The surface that the binder covered on the phage XkdN-like protein was built mostly from helices, with a loop running through one part of it. It mixed exposed hydrophobic side chains and small residues with amides and charged groups. The binder was a miniprotein of 76 residues that met this surface with two helices.

The target had this sequence: MASVNDFLMENVNSEPELREVAFKRFKAPFKIKSLTAEENSQLQKNATRKIRDKRTRQITTEVDQDKYVDLLIEASVVEPDLHDEKLQKNWGVIADASGLLKKMLLAGEYAELANQIQDLSGFDIEDIDDLKDEVKN

The binder started from this one: NGPLGPEGRAALKAKMRAALIEPTEPDSRVANFLIRAFTELAANSGGKDKRYYQRQVAKNKKLRAAYQRILRELRS

Predicted starting complex, target first:
């Protein structure tokens, strides 16, 4: 019989899935992690703009898709530490982890990093199709 | 609680549909970005780099089509 103690934070493996991504221009690989559902939900909220319709005063929302991708990449990178002040100053940014990453990486490297993060996220199209069929029936 | 009634089953299915839509839309957004990025990279590359980028475009177009199909079915 399960106890609530089995679900306490200290009794659960909370380590994210990790992956190294090597680029030729760097001596050390980048390291990326999977995100929790809470982390992903917060990124979507942070990329969502609230738009007030002046006539109705209703608030609608719009997701800035490019901002979401930038936030996702930033949140997924564990190494290097994109918030390190020495690193940011060296690349000429101030409190701008996403901007730091875009200055460090060539376009192909940034795209590949996003590609690897997508692969790590783990949803299989077949699994989604199976679940979709269950909820529609 | 025993078997749900018709209204309860419909409410549960609606919640499950929303739970599938929520993670599928972000994956579609990443696929859109990757198609754009790798298309531009392929246009500015040659040789094996171009072929790699073109494969990533093709992969993400298939993913996007699958996500869009799933979203369409969940929302219908």
């Amino acid at each position: 019989m399960a106890s609530v103690n089995d679900f306490l934070m200290e009794n659960v493996n909370s380590e994210p899935e990790l992956r190294e991504v090597a680029f030729k221009r760097f001596k050390a690989p980048f390291k990326i992690k999977s995100l929790t559902a809470e982390e992903n939900s917060q990124l979507q909220k942070n990329a969502t703009r609230k738009i007030r319709d002046k006539r109705t005063r209703q608030i609608t929302t719009e997701v800035d898709q490019d901002k979401y991708v930038d936030l996702l990449i930033e949140a997924s990178v564990v190494e290097p530490d994109l918030h390190d002040e020495k690193l940011q100053k060296n690349w000429g940014v101030i409190a701008d982890a996403s901007g730091l990453l875009k200055k460090m990486l060539l376009a192909g490297e940034y795209a590949e990093l996003a590609n690897q993060i997508q692969d790590l996220s783990g949803f299989d199209i077949e699994d989604i199709d199976d679940l979709k069929d269950e909820v529609k029936n | 609680n025993g078997p749900l009634g018709p209204e309860g089953r419909a409410a549960l299915k609606a919640k499950m549909r929303a739970a599938l839509i929520e993670p599928t839309e972000p994956d579609s957004r990443v696929a859109n970005f990757l198609i754009r990025a790798f298309t531009e990279l392929a246009a500015n590359s040659g040789g094996k780099d171009k072929r790699y980028y073109q494969r990533q475009v093709a992969k993400n177009k298939k993913l996007r089509a699958a996500y869009q199909r799933i979203l369409r079915e969940l929302r219908s």

Every structure and outcome described here was predicted by a model, and none was measured in an experiment. Each variant was made from the best design so far, which we will call the parent.

We begin with Arg36Lys and Phe38Ile, both in the binder's first helix, which together were predicted to be severely damaging. In the parent, Arg36 formed a salt bridge with the target's Asp66, and Phe38 lay against its Ala111 and Asn115. The variant could not be placed reliably on the target. Lysine's shorter reach or the loss of the flat ring may have been responsible, but the two effects could not be separated.

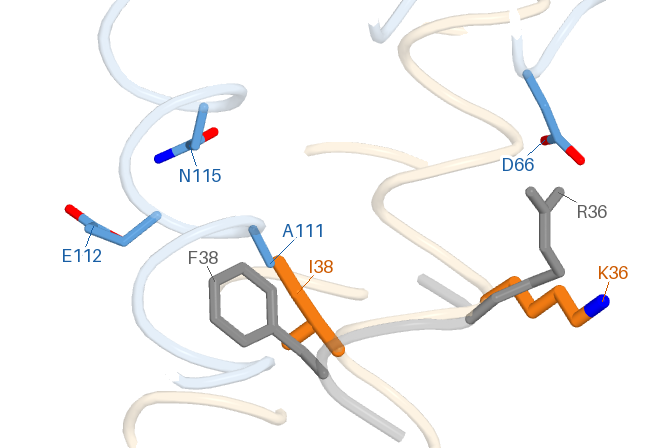
Arg36Lys and Phe38Ile are shown with old side chains in gray, new ones in orange, and target residues Asp66, Ala111, Glu112 and Asn115 in blue. Here and below, any dashes link polar atoms that lie close in one sampled model; the text goes by what most predictions agree on, which may be fewer bonds.

Leu41Ala, further along that helix, was predicted to be tolerated. The leucine had covered the target's Ala107 and Gly108, whereas alanine only grazed Gly108. The binder's Tyr53 now packed against that glycine, and its Phe38 and Tyr52 against the target's Glu112, which may have compensated. With no advantage, the mutation was not kept.

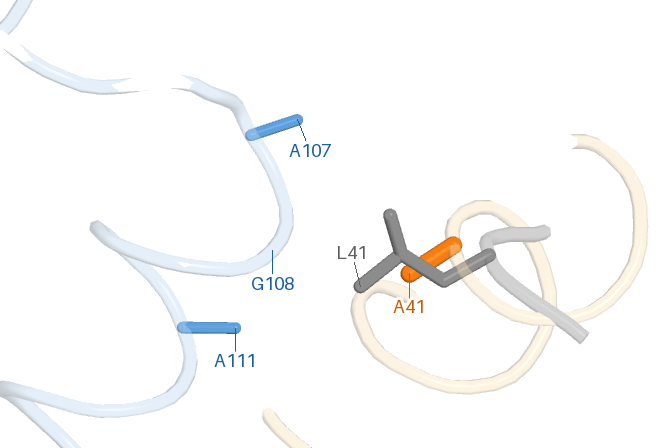
Leu41Ala is shown beside the target's Ala107, Gly108 and Ala111.

In the second helix, Glu73Trp was computed to be neutral. The glutamate had made a salt bridge with the target's Lys132 and a backbone hydrogen bond to Lys136. Tryptophan gave these up and lay against Lys132 and Val135, apparently an even trade of polar contacts for hydrophobic ones. The parent stayed as it was.

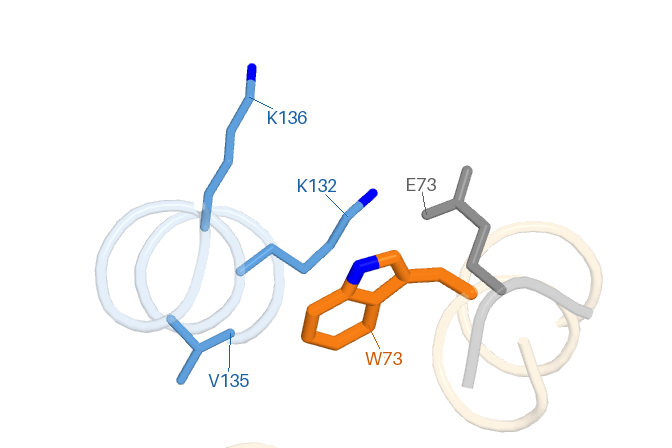
Glu73Trp is shown with the target's Lys132, Val135 and Lys136.

Gln56Met, also in the second helix, brought no predicted change and was set aside. The glutamine's hydrogen bond to the target's Asn115 gave way to a glancing contact from methionine, suggesting that this bond contributed little.

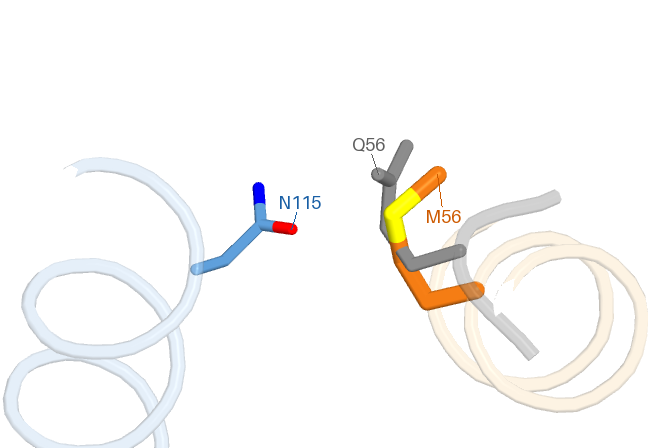
Gln56Met is shown next to the target's Asn115.

Pro26Gln with Phe38Tyr, both in the first helix, gave a predicted gain. Proline had rested against the target's Gln44 and Tyr68. Glutamine kept the Tyr68 contact, reached Asn40, and hydrogen-bonded to Gln44 and the Asn40 backbone, as a proline side chain cannot. Removing proline may also have eased the helix. Tyr38 preserved the ring's packing on the target's Ala111 and Asn115 and added a hydrogen bond to Glu112. Either mutation could have helped, and both passed into the new parent.

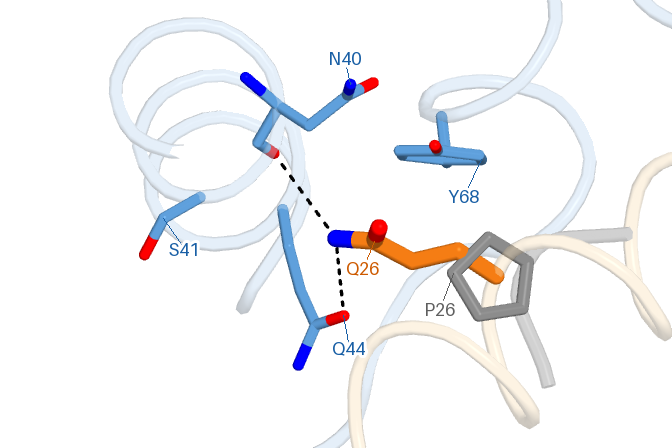
Pro26Gln is shown among the target's Asn40, Ser41, Gln44 and Tyr68.

Nearby, Thr24Val was computed to be favorable. Threonine had made no lasting contact with the target, while valine packed against the target's Ile128. The two side chains are almost the same shape, so placing a methyl instead of a hydroxyl near a hydrophobic patch was a plausible explanation, although packing also shifted elsewhere. Val24 was carried forward.

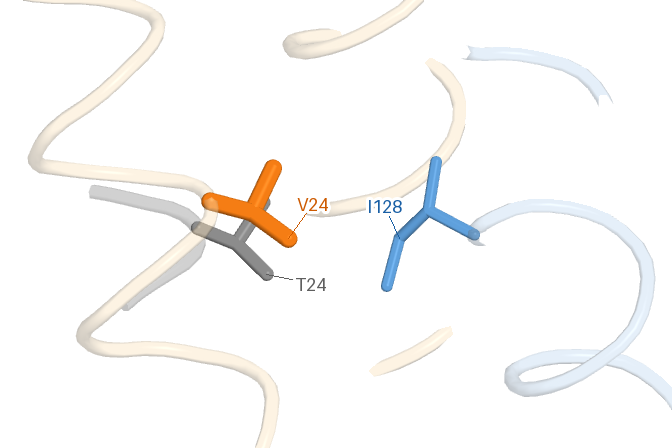
Thr24Val is shown beside the target's Ile128.

Combining Val24Asn with Glu73Ser produced a predicted loss, and the parent was retained. Asparagine gave up valine's contact with the target's Ile128, and serine lost the salt bridge to Lys132 and the backbone hydrogen bond to Lys136. The binder's Arg17 and Leu20 also let go of the target's Val135 and Leu131, respectively. Since tryptophan had been tolerated at position 73, the salt bridge alone seemed an unlikely cause. More probably, these short polar residues left too little packing.

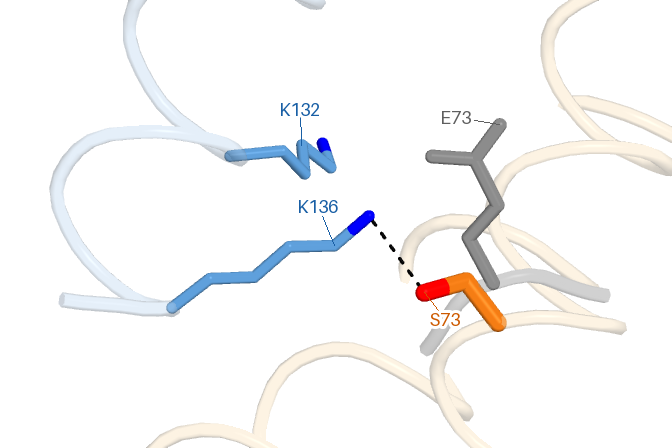
Glu73Ser is shown with the target's Lys132 and Lys136.

Arg29Tyr in the first helix, together with Lys59Gln in the second, was predicted to be advantageous. Tyrosine lost arginine's hydrogen bond to the target's Gln44 but lay on the same Val63, Gln65 and Tyr68, where a rigid ring may have fitted better than a flexible, charged chain. Lys59 had only brushed the target's Asn115 and Gln118, and Gln59 made no consistent contact. Elsewhere, the backbone of the binder's Asp27 gained a hydrogen bond to Gln118. Neither mutation was tested alone, and both entered the parent.

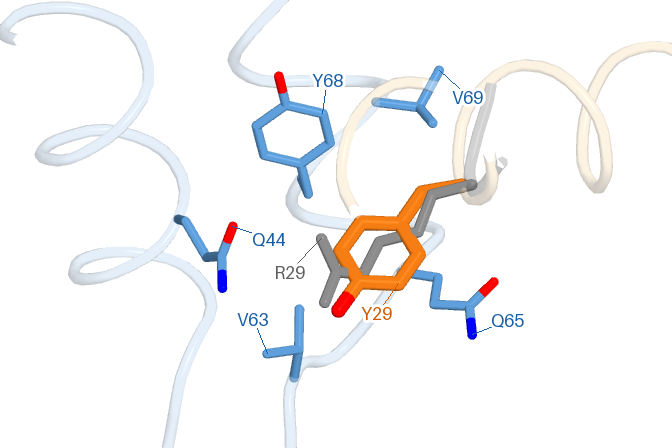
Arg29Tyr is shown with the target's Gln44, Val63, Gln65 and Tyr68.

Glu22Asp with Tyr29Ala, in the first helix, was computed to be unfavorable and was dropped. The shorter aspartate still touched the target's Gln44 but no longer hydrogen-bonded to Ser41. Alanine stayed against the target's Gln65 and Tyr68 but fell short of Val63. The binder's Gln26 and Asp27 also lost their hydrogen bonds to the target's Asn40 and Gln118. Reach probably mattered at one or both mutated positions.

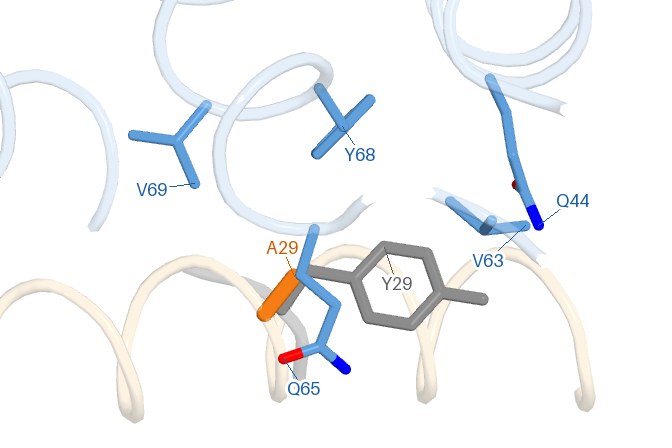
Tyr29Ala is shown with the target's Gln44, Val63, Gln65 and Tyr68.

Val24Thr with Asp27Pro left the prediction essentially unchanged, so neither was adopted. In this parent Val24 lay against the target's Phe123, whereas threonine touched Ile128. Proline lost aspartate's hydrogen bond to the Phe123 backbone but packed on that residue and preserved the backbone bond to Gln118. Undoing the earlier valine mutation thus had no net cost here. Perhaps proline compensated, or valine's advantage depended on its surroundings.

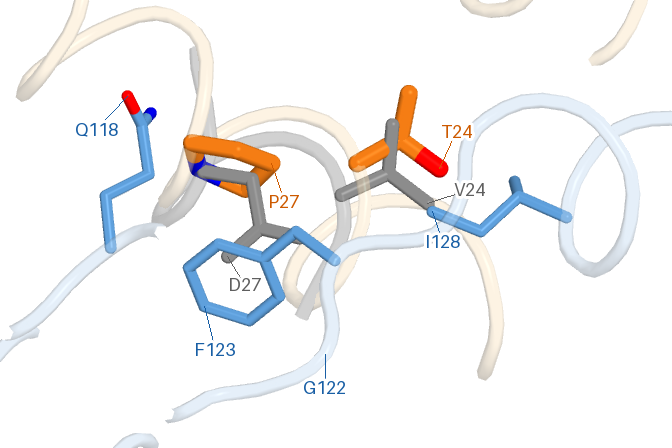
Val24Thr and Asp27Pro are shown near the target's Gln118, Gly122, Phe123 and Ile128.

For Leu63Lys, in the second helix, the computed result was neutral. Leucine had packed against the target's Asp124 and Ile125. Lysine kept the Ile125 contact, presumably through its hydrocarbon stem, and added a hydrogen bond to Gln118. The site seemed to accept either chemistry, and the parent kept leucine.

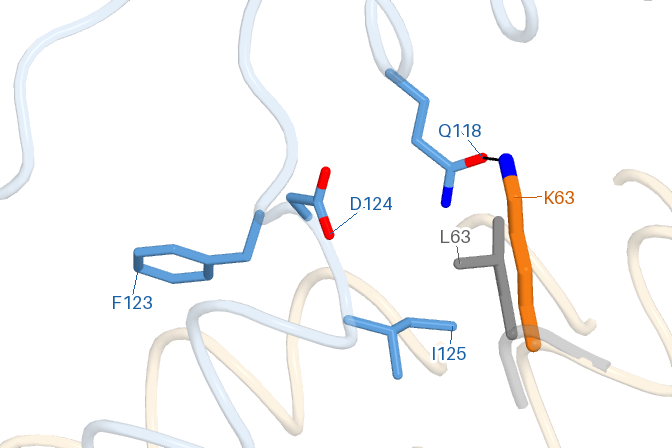
Leu63Lys is shown beside the target's Gln118, Phe123, Asp124 and Ile125.

Leu34His with Leu41Trp, both in the first helix, led to a large predicted loss and was discarded. Leu34 had sat on the target's Ala114 and Asn115, and Leu41 on Ala107 and Gly108. No dependable arrangement of the complex emerged for the variant. Such small target residues let a helix approach closely, so there may have been no room for tryptophan, or histidine may have been too polar to bury.

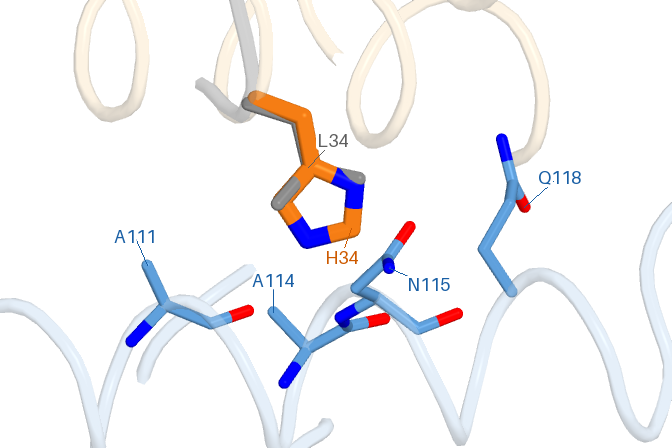
Leu34His is shown with the variant overlaid on the parent's pose, near the target's Ala111, Ala114, Asn115 and Gln118.

Asp27Leu, paired with Leu63Lys, was predicted to be tolerated but did not displace the parent. Like proline before it, Leu27 exchanged the hydrogen bond to the target's Phe123 backbone for packing, while its own backbone still bonded to Gln118. Lys63 again kept the target's Ile125 and lost Asp124. The aspartate side chain at position 27 therefore appeared replaceable.

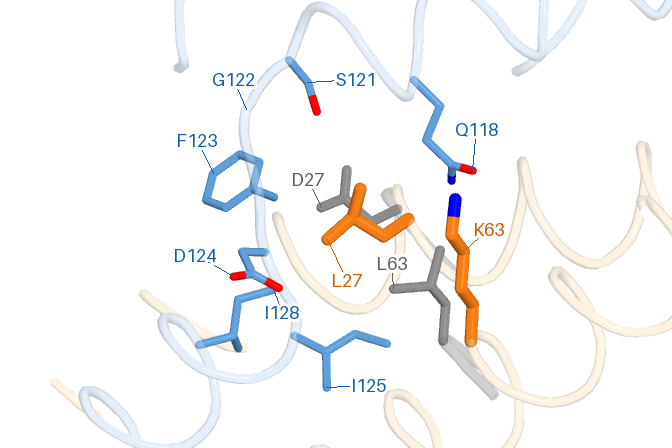
Asp27Leu and Leu63Lys are shown with the target's Gln118, Gly122, Phe123, Asp124 and Ile125.

Leu41Met with Ala66Leu was predicted to be damaging and was not retained. Methionine touched the target's Gly108 but lost Ala107, while Leu66, in the second helix, met the target's Ile128 just as alanine had. The binder's Gln56 lost its bond to the target's Asn115. Similar losses had been tolerated earlier, so the contacts did not readily explain this result. Crowding by either new side chain was one possibility.

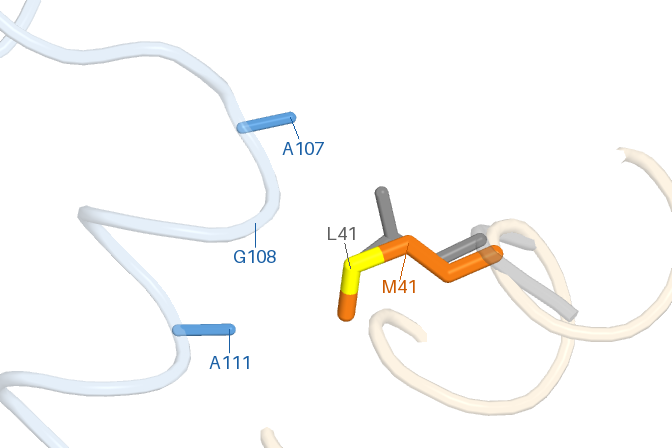
Leu41Met is shown beside the target's Ala107, Gly108 and Ala111.

Tyr38Phe made no appreciable difference to the prediction, and tyrosine stayed. The ring still lay on the target's Ala111 and Asn115, although the hydrogen bond to Glu112 was gone. The hydroxyl thus seemed dispensable, which hinted that Pro26Gln had supplied the earlier shared gain, though the parent had changed since then.

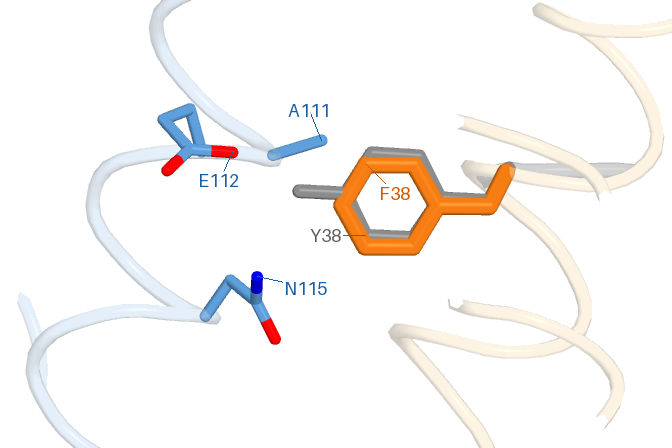
Tyr38Phe is shown with the target's Ala111, Glu112 and Asn115.

Ser76Asp, at the binder's C-terminus, was computed to be neutral and was left out. Serine had no regular partner, and aspartate only skimmed the target's Lys136. Opposite charges probably offered little at such an exposed chain end.

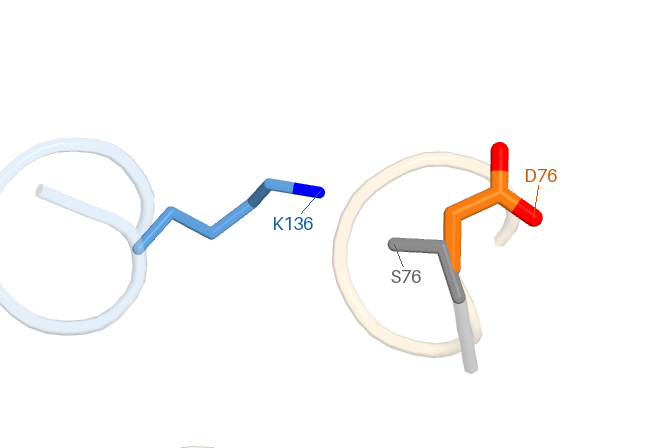
Ser76Asp is shown near the target's Lys136.

The best design overall was therefore the parent carrying Thr24Val, Pro26Gln, Arg29Tyr, Phe38Tyr and Lys59Gln. It represented a large predicted gain over the start, and its interface was modelled with confidence.

Its sequence was: NGPLGPEGRAALKAKMRAALIEPVEQDSYVANFLIRAYTELAANSGGKDKRYYQRQVAQNKKLRAAYQRILRELRS

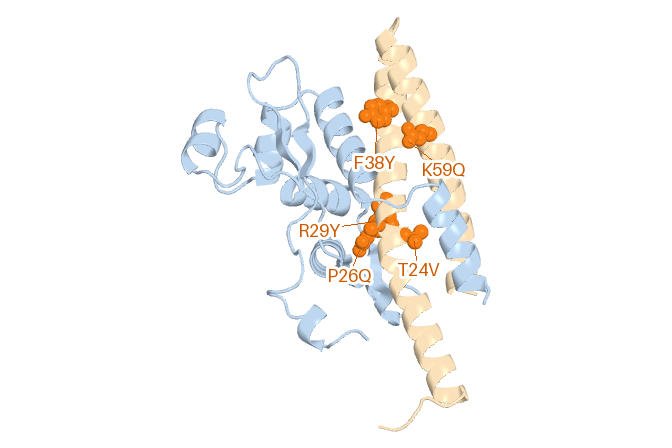
The whole final complex is shown with the target in pale blue, the binder in pale orange, and the side chains that differ from the start as orange spheres.

So what did this target want from a binder? The predictions favored a first helix that carried much of the interface, with Phe33, Leu34 and an aromatic ring at position 38 lying along the target's helix from Tyr110 to Asn115, and Arg36 paired with the target's Asp66. They favored designs with glutamine at 26 and glutamate at 22, able to hydrogen-bond around the target's Asn40, Ser41 and Gln44, along with tyrosine at 29 and a compact branched residue, preferably valine, at 24. In the second helix, Ala66, Tyr67 and Ile70 covered the target's Ile128. Several of these preferences came from paired mutations, and those for Phe33, Tyr67 and Ile70 rested on contacts alone.

Binder positions 27, 56, 63 and 76 accepted other chemistry, and 73 accepted tryptophan. The combinations to avoid, by these predictions, were those that shortened 22 and 29, put small polar residues at 24 and 73, replaced both Arg36 and the ring at 38, or placed a longer side chain at 41 alongside histidine at 34 or leucine at 66.